Student: How does a small protein hold on to a surface that mixes greasy patches with charged side chains and exposed loop backbone? That is the problem at this site on an NAD-dependent epimerase/dehydratase family protein from Pseudomonadota.

The target sequence is: MSLTVAITGATGFIGRRILQALLARGIAVRALTRRSVASLDAVTWVRGSLEDEASLARLVSGASAVIHCAGQVRGRSRVVFQRCNVEGTRRLVQAAKAAGCERFLLFSSLAARYPHLSWYAESKFDAEVAALQAAADMPISIFRPTAVYGPGDSELQPVLSALLRGWLPRLGHADARLSFLHVEDLVQATLRWLDVEAIHAVRYEINDGAKDGYGWKQLAAMGALIRGGPVRLIGVPTALLLQLSRLNLAWHRLAGGEPMLTPSKVNELIHPDWSSSNRLISKDLGWYPAIELEHALRERLF

The starting minibinder is: SIEEMLEELLKALKNFSNKHGGKISSMSLFIAMVIAIPVARKKGDDEKIIKDMIEFVMEYIEEYSSH

Predicted structure:
């Protein structure tokens, strides 16, 4: 009997990698898309959206497992995030439950640990709550990955490249703790989740194995060692970043579009402690990270 | 010269903002890197470092605009 997985967000950075890994294992995939795409033998593209209940029913029909990677990461208002991340997640979980799916994985974020920091963080936390309530007795798990990077990432790649070129902008407090996760390790955690018999309703924090995360000086020293030259650590004034974020938000409200950089996002960027623990995911899934940041930098795995 | 490079960067950033202002947000860390240039110059950092920073930002703008 073949396994069929329904996935959202399969065209995004993380979701694309998960789709590829599922296909490499011979798993049949049903993937949500807003546009027509060419059929592949093992992929059924379901045209629809998180707001279209009929399309969600078609997406999850006949699927044993659902992997929900789709989410809003940009927005000029709280409502933009809530509509997509909370209501969209609720609808998908309800569709999966009605279709008799055996397990559901919600991709959240470590940001959800501090829902008051930003509209994004609030929406991810509220989506977790909505998913757990809607799942009832359907097995469900929540992944809270740290900052995910790897080939095809546009957010962290410039900073990691600049580090190896000899400079690093420091945001927020000098004593901040940062965490990172290579996308391939996240894919492997997802595959382990599919393989384990027992599914737990747990919020799994996921990082690359750095116990207390990384400090700014530690990152600079790591880059200096790897590049064979000094790394200039340049403190970016928070007040200036906030002012630019206010201008950017005002511009988007006038011109349209959904910004990433807002005063809300700056609160996430300057928060002093993004350290996390793999203890629960290692215990429940038998998963351990294989790619620490230093290894990824040495081997250019980004 | 650095002054010439900064003039080119400012023109590129203005065009980038006009064309991609609505999508600058996908580049939150990029904006922080742009801000770091004048901060480093004000502190009297090494000229080679400042030139490398400007070149990197120019290269990133060019790469982003081509996609």
């Amino acid at each position: 009997m073949s396994l069929t997985v329904a996935i959202t967000g399969a065209t995004g950075f993380i979701g694309r990698r998960i789709l590829q890994a599922l296909l490499a294992r011979g798993i049949a995939v049903r993937a949500l898309t807003r546009r027509s795409v060419a059929s592949l033998d093992a992929v059924t593209w379901v045209r629809g959206s998180l707001e279209d209940e009929a399309s969600l029913a078609r997406l999850v029909s006949g699927a044993s497992a659902v992997i929900h990677c789709a989410g809003q990461v940009r927005g000029r208002s709280r409502v933009v995030f809530q509509r997509c991340n909370v209501e969209g997640t609720r609808r998908l979980v309800q569709a999966a439950k009605a279709a008799g799916c055996e397990r559901f994985l919600l991709f959240s974020s470590l940001a959800a640990r501090y829902p008051h920091l930003s509209w994004y963080a609030e929406s991810k936390f509220d989506a977790e709550v909505a998913a757990l309530q809607a799942a009832a007795d359907m097995p469900i798990s929540i992944f809270r990955p740290t900052a995910v990077y790897g080939p095809g990432d546009s957010e962290l790649q410039p900073v990691l490249s600049a580090l190896l070129r000899g400079w690093l902008p420091r945001l927020g407090h000098a004593d901040a703790r940062l965490s990172f996760l290579h996308v391939e390790d996240l894919v492997q955690a997802t595959l382990r989740w599919l393989d384990v018999e027992a599914i737990h309703a747990v919020r799994y924090e996921i990082n690359d194995g750095a116990k207390d995360g990384y400090g700014w000086k530690q990152l600079a020293a790591m880059g200096a060692l790897i590049r064979g030259g000094p790394v200039r650590l340049i403190g970016v004034p928070t007040a200036l970043l906030l002012q630019l974020s206010r201008l950017n938000l005002a511009w988007h409200r006038l011109a349209g579009g959904e910004p990433m950089l807002t005063p809300s996002k700056v609160n996430e960027l300057i928060h002093p402690d993004w350290s996390s623990s793999n203890r629960l995911i290692s215990k429940d899934l038998g998963w351990y990270p294989a790619i620490e940041l230093e290894h990824a930098l040495r081997e250019r795995l980004f | 010269s650095i002054e010439e490079m900064l003039e080119e960067l400012l023109k590129a950033l203005k065009n980038f903002s006009n064309k991609h202002g609505g999508k600058i947000s996908s580049m939150s860390l990029f904006i922080a890197m742009v801000i770091a240039i004048p901060v480093a110059r004000k502190k009297g950092d090494d000229e080679k470092i400042i030139k490398d920073m400007i070149e990197f930002v120019m290269e990133y703008i060019e790469e982003y605009s081509s996609h």

Tutor: It has to cover the nonpolar surface while giving partners to any polar groups it takes out of water. Every structure here is a modeled complex of target and binder, so the binding outcomes are predictions, not measurements. Each step is compared with the parent, the best design so far. The binder has 67 residues, so any higher number belongs to the target.

Student: What does the replacement D45N do?

Tutor: Binder Asp45, in a loop, forms a salt bridge with target Arg232. Computed binding stays about level, and the parent is kept. Asn45 only grazes Arg232 and Ile234, which suggests that this charge pair contributes little here.

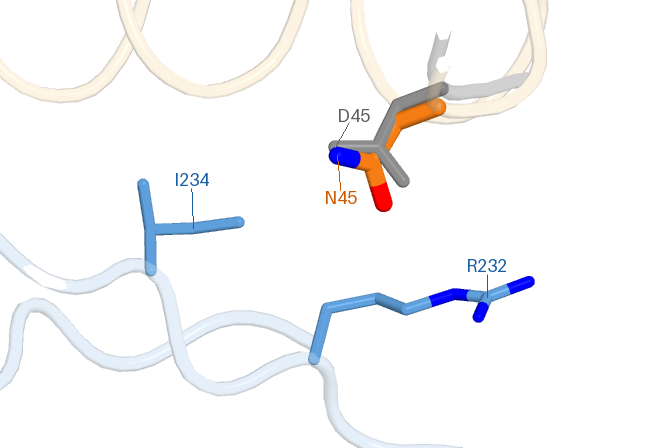
D45N beside target Arg232 and Ile234, with the old side chain gray, the new one orange and target residues blue. The close-ups each come from a single predicted structure, whose polar contacts are dashed; the text counts only contacts that most of the models share.

Student: And K23S with S28A?

Tutor: Both sit in a binder loop, where Lys23 has no lasting target contact and Ser28 rests against target Leu261. Predicted binding is essentially unchanged, so neither is kept. Ser23 brushes target Asn248, Trp251 and His252, while Ala28 brushes Met260, Leu261, Lys265 and Leu269. Such light contacts probably add little.

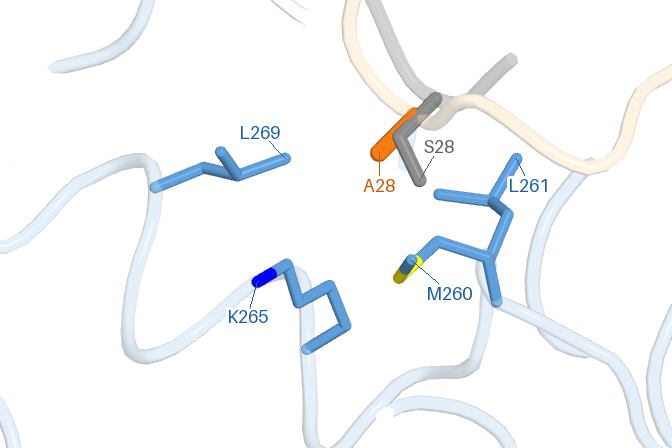
S28A with target Met260, Leu261, Lys265 and Leu269.

Student: What about V39A with D45K?

Tutor: Val39, in binder helix 2, lies against target Ile234 and Pro237, and Asp45 pairs with Arg232. Computed binding goes down sharply, and the parent stays. The variant cannot be placed reliably on the target. Alanine offers less nonpolar surface and lysine may repel the arginine, but their effects cannot be separated.

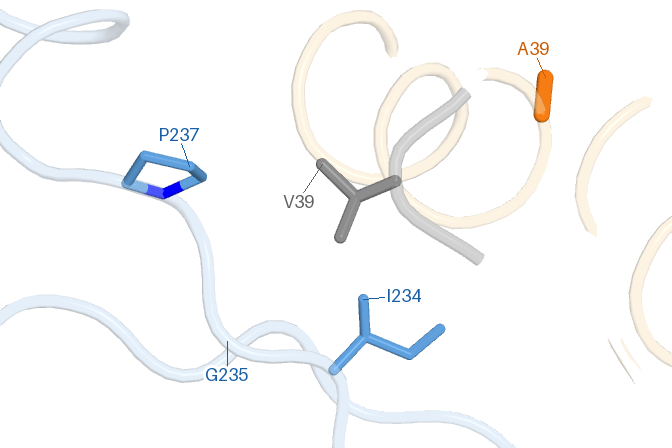
V39A laid onto the parent's pose, with target Ile234, Gly235 and Pro237.

Student: How do K43F and D52N fare together?

Tutor: Binder Lys43, in helix 2, has no regular target partner, and Asp52, in helix 3, just reaches target Arg165. Predicted binding is far weaker, so both are dropped. No dependable bound arrangement emerges, and the sparse original contacts do not explain so large a loss.

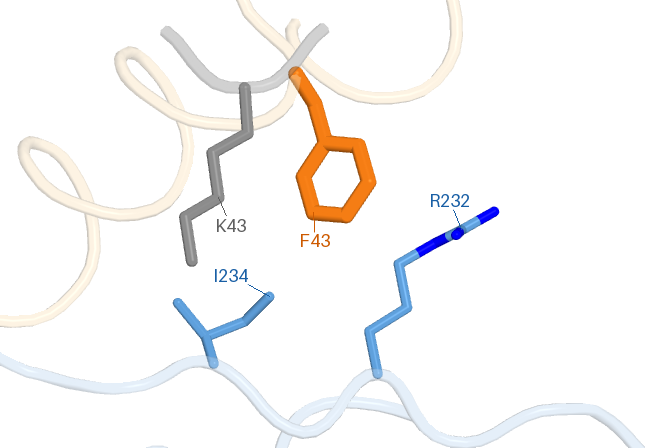
K43F with target Arg232 and Ile234.

Student: What happens with I2V?

Tutor: Ile2, in binder helix 1, makes no sustained contact with the target. Computed binding hardly moves, and the parent remains. Val2 is equally uninvolved, although binder Leu29 picks up a contact with target Glu155.

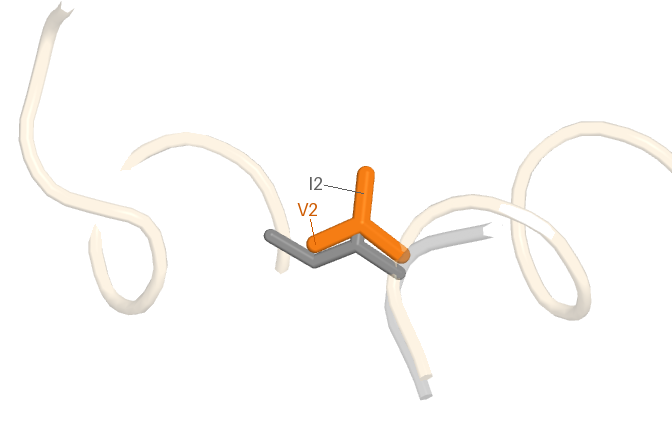
I2V, with no target residue near enough to draw.

Student: And S25A with A36I?

Tutor: The binder's loop residue Ser25 touches target Pro259, and Ala36 in helix 2 touches Ile234. This step takes computed binding far down and is discarded. There is no trustworthy pose to inspect. Isoleucine might crowd a close approach, or the serine hydroxyl might be missed.

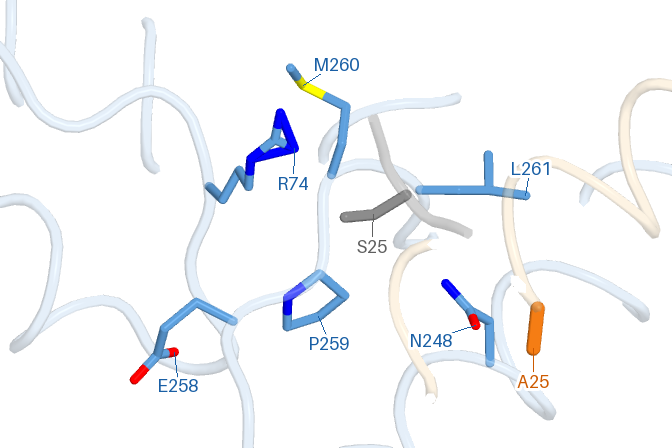
S25A laid onto the parent's pose, near target Asn248, Pro259, Met260 and Leu261.

Student: Suppose D45N is paired with L29I?

Tutor: Binder Leu29, in helix 2, meets target Val159, and Asp45 has its salt bridge to Arg232. Predicted binding is about the same, leaving the parent in place. Ile29 touches Val159 and Glu155, and its backbone hydrogen-bonds to Glu155. Asn45 lies against Arg232 and hydrogen-bonds to it. The new contacts seem an even trade for the old.

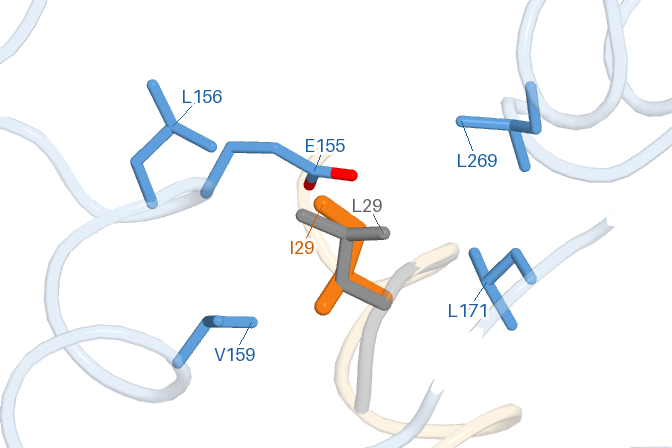
L29I with target Glu155, Leu156, Val159, Leu171 and Leu269.

Student: What comes of S26N with K51R?

Tutor: Ser26, in the binder loop, skims target Arg74, Glu155 and Met260, while Lys51 in helix 3 has no stable target contact. Computed binding goes up, and this design becomes the parent. Asn26 settles against Arg74, whereas Arg51 stays unengaged. The longer reach of asparagine is a plausible reason, but neither replacement is tested alone.

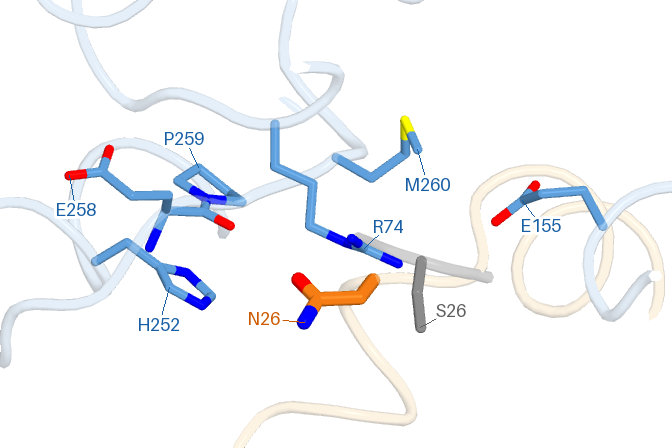
S26N with target Arg74, Glu155, Glu258 and Met260.

Student: What does F56D do?

Tutor: Phe56, in binder helix 3, lies across target Pro158, Ser161, Ala162, Arg165 and Trp167. Predicted binding is stronger, and Asp56 is carried forward. It touches Arg165 and Trp167, forming a salt bridge with the first and a hydrogen bond with the second, while binder Met33 loses contact with target Pro169. A carboxylate complements both arginine's charge and tryptophan's ring NH, which apparently outweighs the broader coverage of phenylalanine.

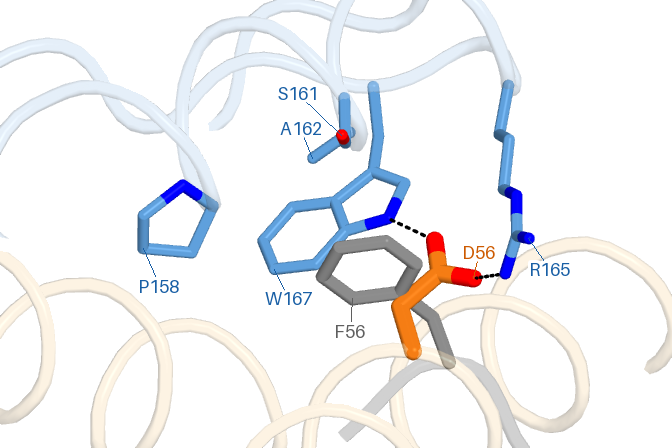
F56D with target Pro158, Ser161, Ala162, Arg165 and Trp167.

Student: And S25P with K43R?

Tutor: In this parent, binder Ser25 hydrogen-bonds to target Asn248 and His252 and shares a backbone hydrogen bond with Leu261. Lys43 only grazes Arg232. Computed binding goes up greatly, and both replacements join the parent.

Pro25 has no persistent target contact, but Arg43 hydrogen-bonds to the backbone of target Leu233 and leans on Ile234. The backbones of binder Gly21 and Gly22 now hydrogen-bond to target Trp251, and Lys23 bonds to the Gly256 backbone. Binder Asn26, Leu29 and Ala32 lose their packing against Arg74, Leu156 and Leu171, respectively. Proline may favor a different loop shape while arginine secures the helix, though the credit cannot be divided.

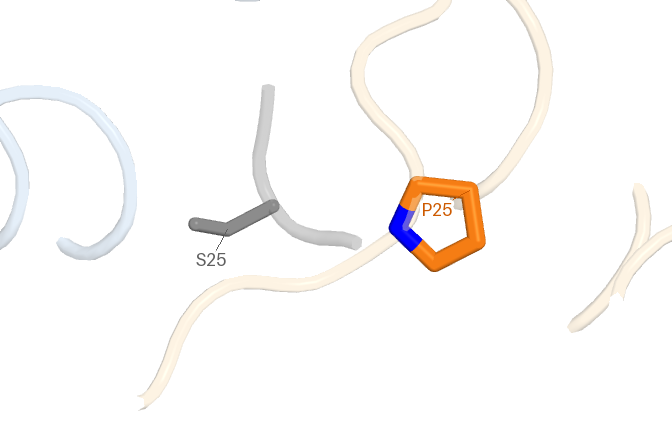
S25P, with the old binder laid onto the new pose and no target residue close enough to draw.

Student: What about A32M?

Tutor: Ala32, in binder helix 2, sits against target Val236. Predicted binding is much weaker, so alanine stays. Met32 contacts Pro158 and Trp167 instead. The binder loop gains contacts through Lys23, Pro25 and Met27, but loses hydrogen bonds from Gly21 to target Trp251 and from Asn26 to Arg74 and Glu258. Methionine probably cannot fit where alanine does, and shifts the binder.

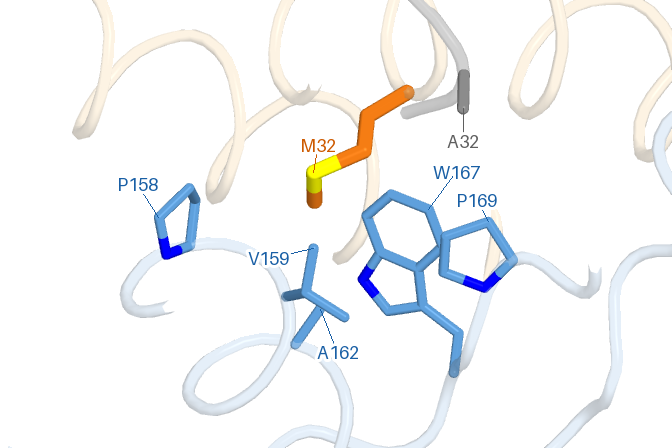
A32M, with the old binder laid onto the new pose, near target Pro158, Val159 and Trp167.

Student: How about I35Y with A36W?

Tutor: In the same helix, binder Ile35 nestles among target Val236, Leu240, Leu241 and Leu244, and Ala36 meets Trp167 and Ile234. Computed binding goes down steeply, and the pair is set aside. The variant has no convincing placement. Two large rings may overfill this closely fitted face, although either could be responsible.

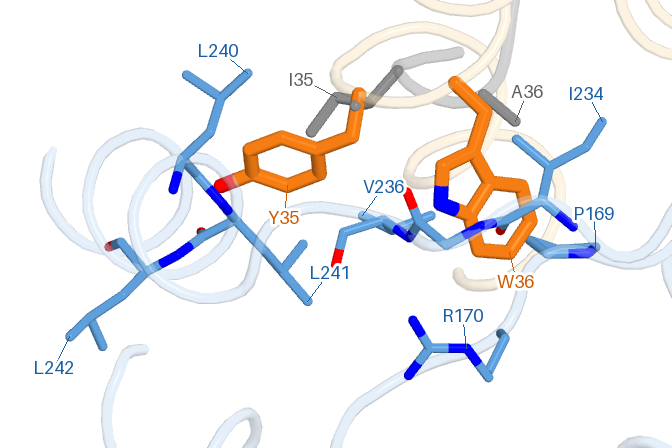
I35Y and A36W laid onto the parent's pose, near target Ile234, Val236, Leu240 and Leu241.

Student: And I24F?

Tutor: Binder Ile24, in the loop, makes only glancing contact with target Asn248. Predicted binding is weaker, and isoleucine is retained. Phe24 finds no lasting partner. Elsewhere, binder Gly21 loses its hydrogen bond to Trp251, Ile31 its contact with Leu241, and Asp45 its salt bridge to Arg232. The ring may disturb the loop and, through it, how the binder sits.

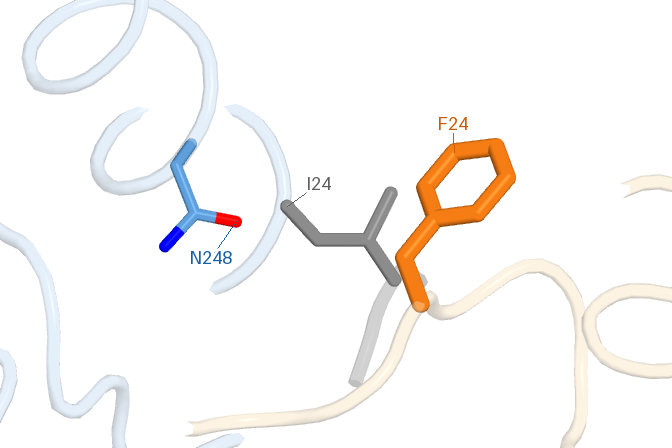
I24F with target Asn248.

Student: What does E63M do?

Tutor: Glu63, in binder helix 3, just reaches target Gln157. Computed binding holds roughly steady, so the parent stands. Met63 brushes Gln157 and Pro158, and binder Tyr60 loses its hydrogen bond to the Ser154 backbone. This position seems too peripheral for the replacement to matter much.

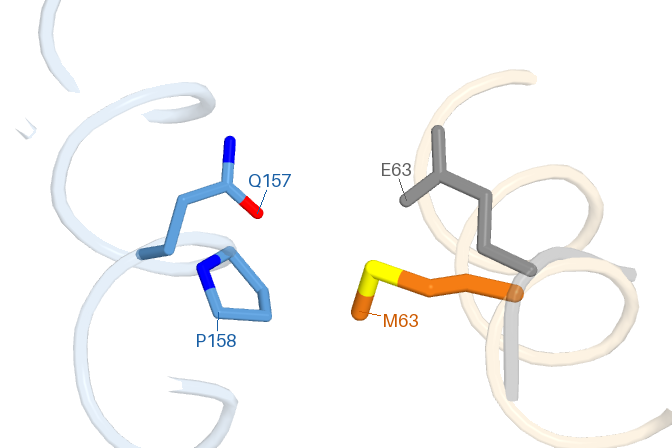
E63M with target Gln157 and Pro158.

Student: What happens with K23W and A36V?

Tutor: Binder Lys23 lies against target His252 and hydrogen-bonds to the Gly256 backbone, while Ala36 touches Trp167 and Ile234. Predicted binding is far weaker, and neither is kept. The bound position is too uncertain to give contacts. Tryptophan removes lysine's amino group, and valine adds bulk. Each enlargement of Ala36 has accompanied a large loss, suggesting crowding, but always alongside another replacement.

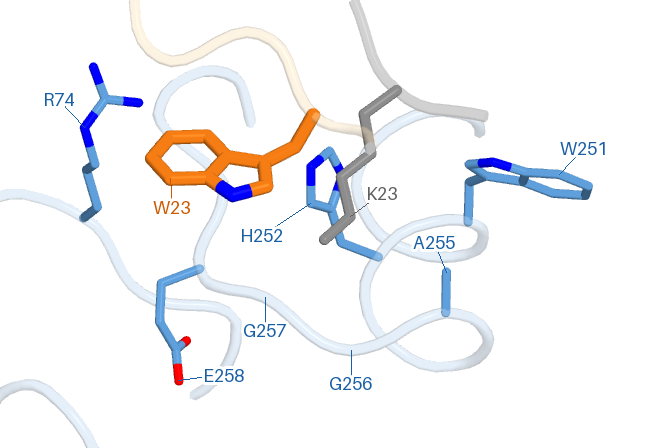
K23W near target Trp251, His252, Ala255 and Gly256.

Student: And N26E with M53W?

Tutor: Binder Asn26 hydrogen-bonds through its backbone to target Arg74, bonds to the backbones of Glu258 and Met260, and touches Pro259. Met53, in helix 3, rests on Trp167 and Ile234. Computed binding goes down a long way, so the parent stays. No reliable complex is predicted. Glutamate cannot donate hydrogen bonds as asparagine's amide can, and tryptophan may be too bulky, so either could contribute.

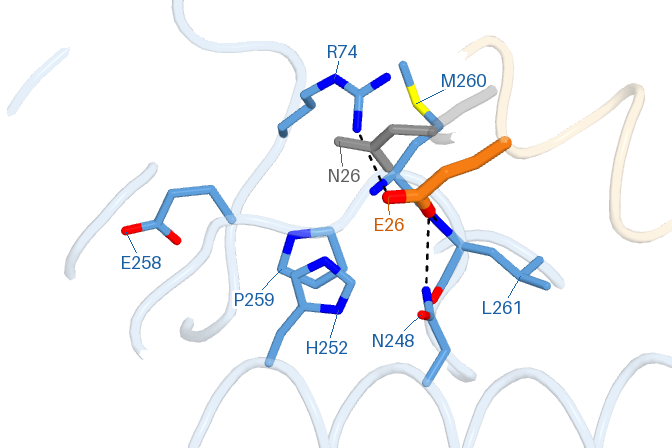
N26E near target Arg74, Glu258, Pro259 and Met260.

Student: What about K23G?

Tutor: This removes the binder side chain that reaches target His252 and Gly256. Predicted binding is weaker, and lysine is retained. Gly23 only skims Asn248, Trp251 and His252. Binder Ile24 gains packing and a backbone hydrogen bond with Asn248. Asn26 now rests against Arg74, but loses its hydrogen bonds to Arg74 and Glu258 and its contact with Pro259. Lysine probably helps hold this loop arrangement. That fits the earlier tolerance of K23S, in a parent where Lys23 has no lasting target contact.

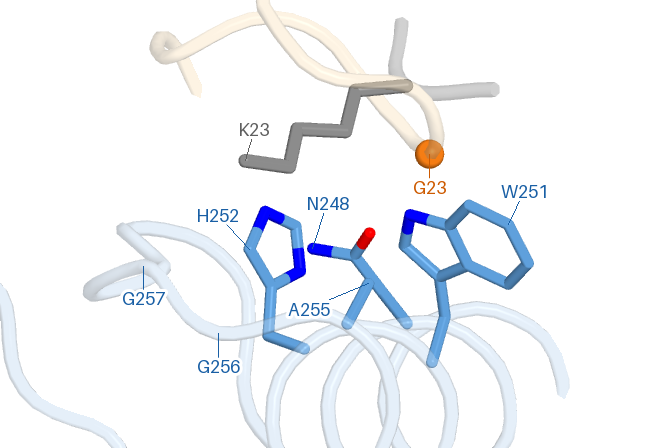
K23G near target Asn248, Trp251, His252 and Gly256.

Student: Which design is best overall?

Tutor: It is the one carrying S25P, S26N, K43R, K51R and F56D. Its predicted binding is far stronger than that of the start, and its interface is modeled with confidence.

Its sequence is: SIEEMLEELLKALKNFSNKHGGKIPNMSLFIAMVIAIPVARKRGDDEKIIRDMIEDVMEYIEEYSSH

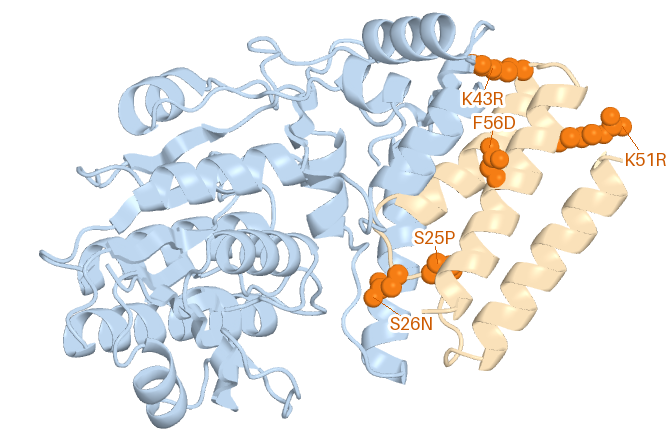
The whole final complex, with the target pale blue, the binder pale orange and side chains that differ from the start as orange spheres.

Student: So what does this target want from a binder?

Tutor: The predictions favor a closely fitted nonpolar center. Binder Leu29 and Met33 cover target Val159, Ile31 and Ile35 meet Leu241 and Leu244, and Val39 and Met53 meet Ile234. Among these medium-sized side chains, position 32 does better small, and position 36 probably does too.

Around that center, they favor matched polar groups. Binder Asp56 is the clearest case, pairing with target Arg165 and Trp167, while Asp52 and Glu55 also form salt bridges with Arg165. Binder Arg43, Lys23 and Asn26 offer hydrogen bonds to target backbone, and Pro25 may shape the loop. The charge at binder positions 45 and 63 appears dispensable in the parents where it is removed.

The predictions argue against extra bulk at binder positions 24 and 32, and against stripping away the Lys23 side chain. With less certainty, because the replacements come in pairs, they also disfavor enlarging Ala36, shrinking Val39, reversing the charge at 45, neutralizing Asp52, making 26 acidic, or placing aromatic rings at 23, 35, 43 or 53.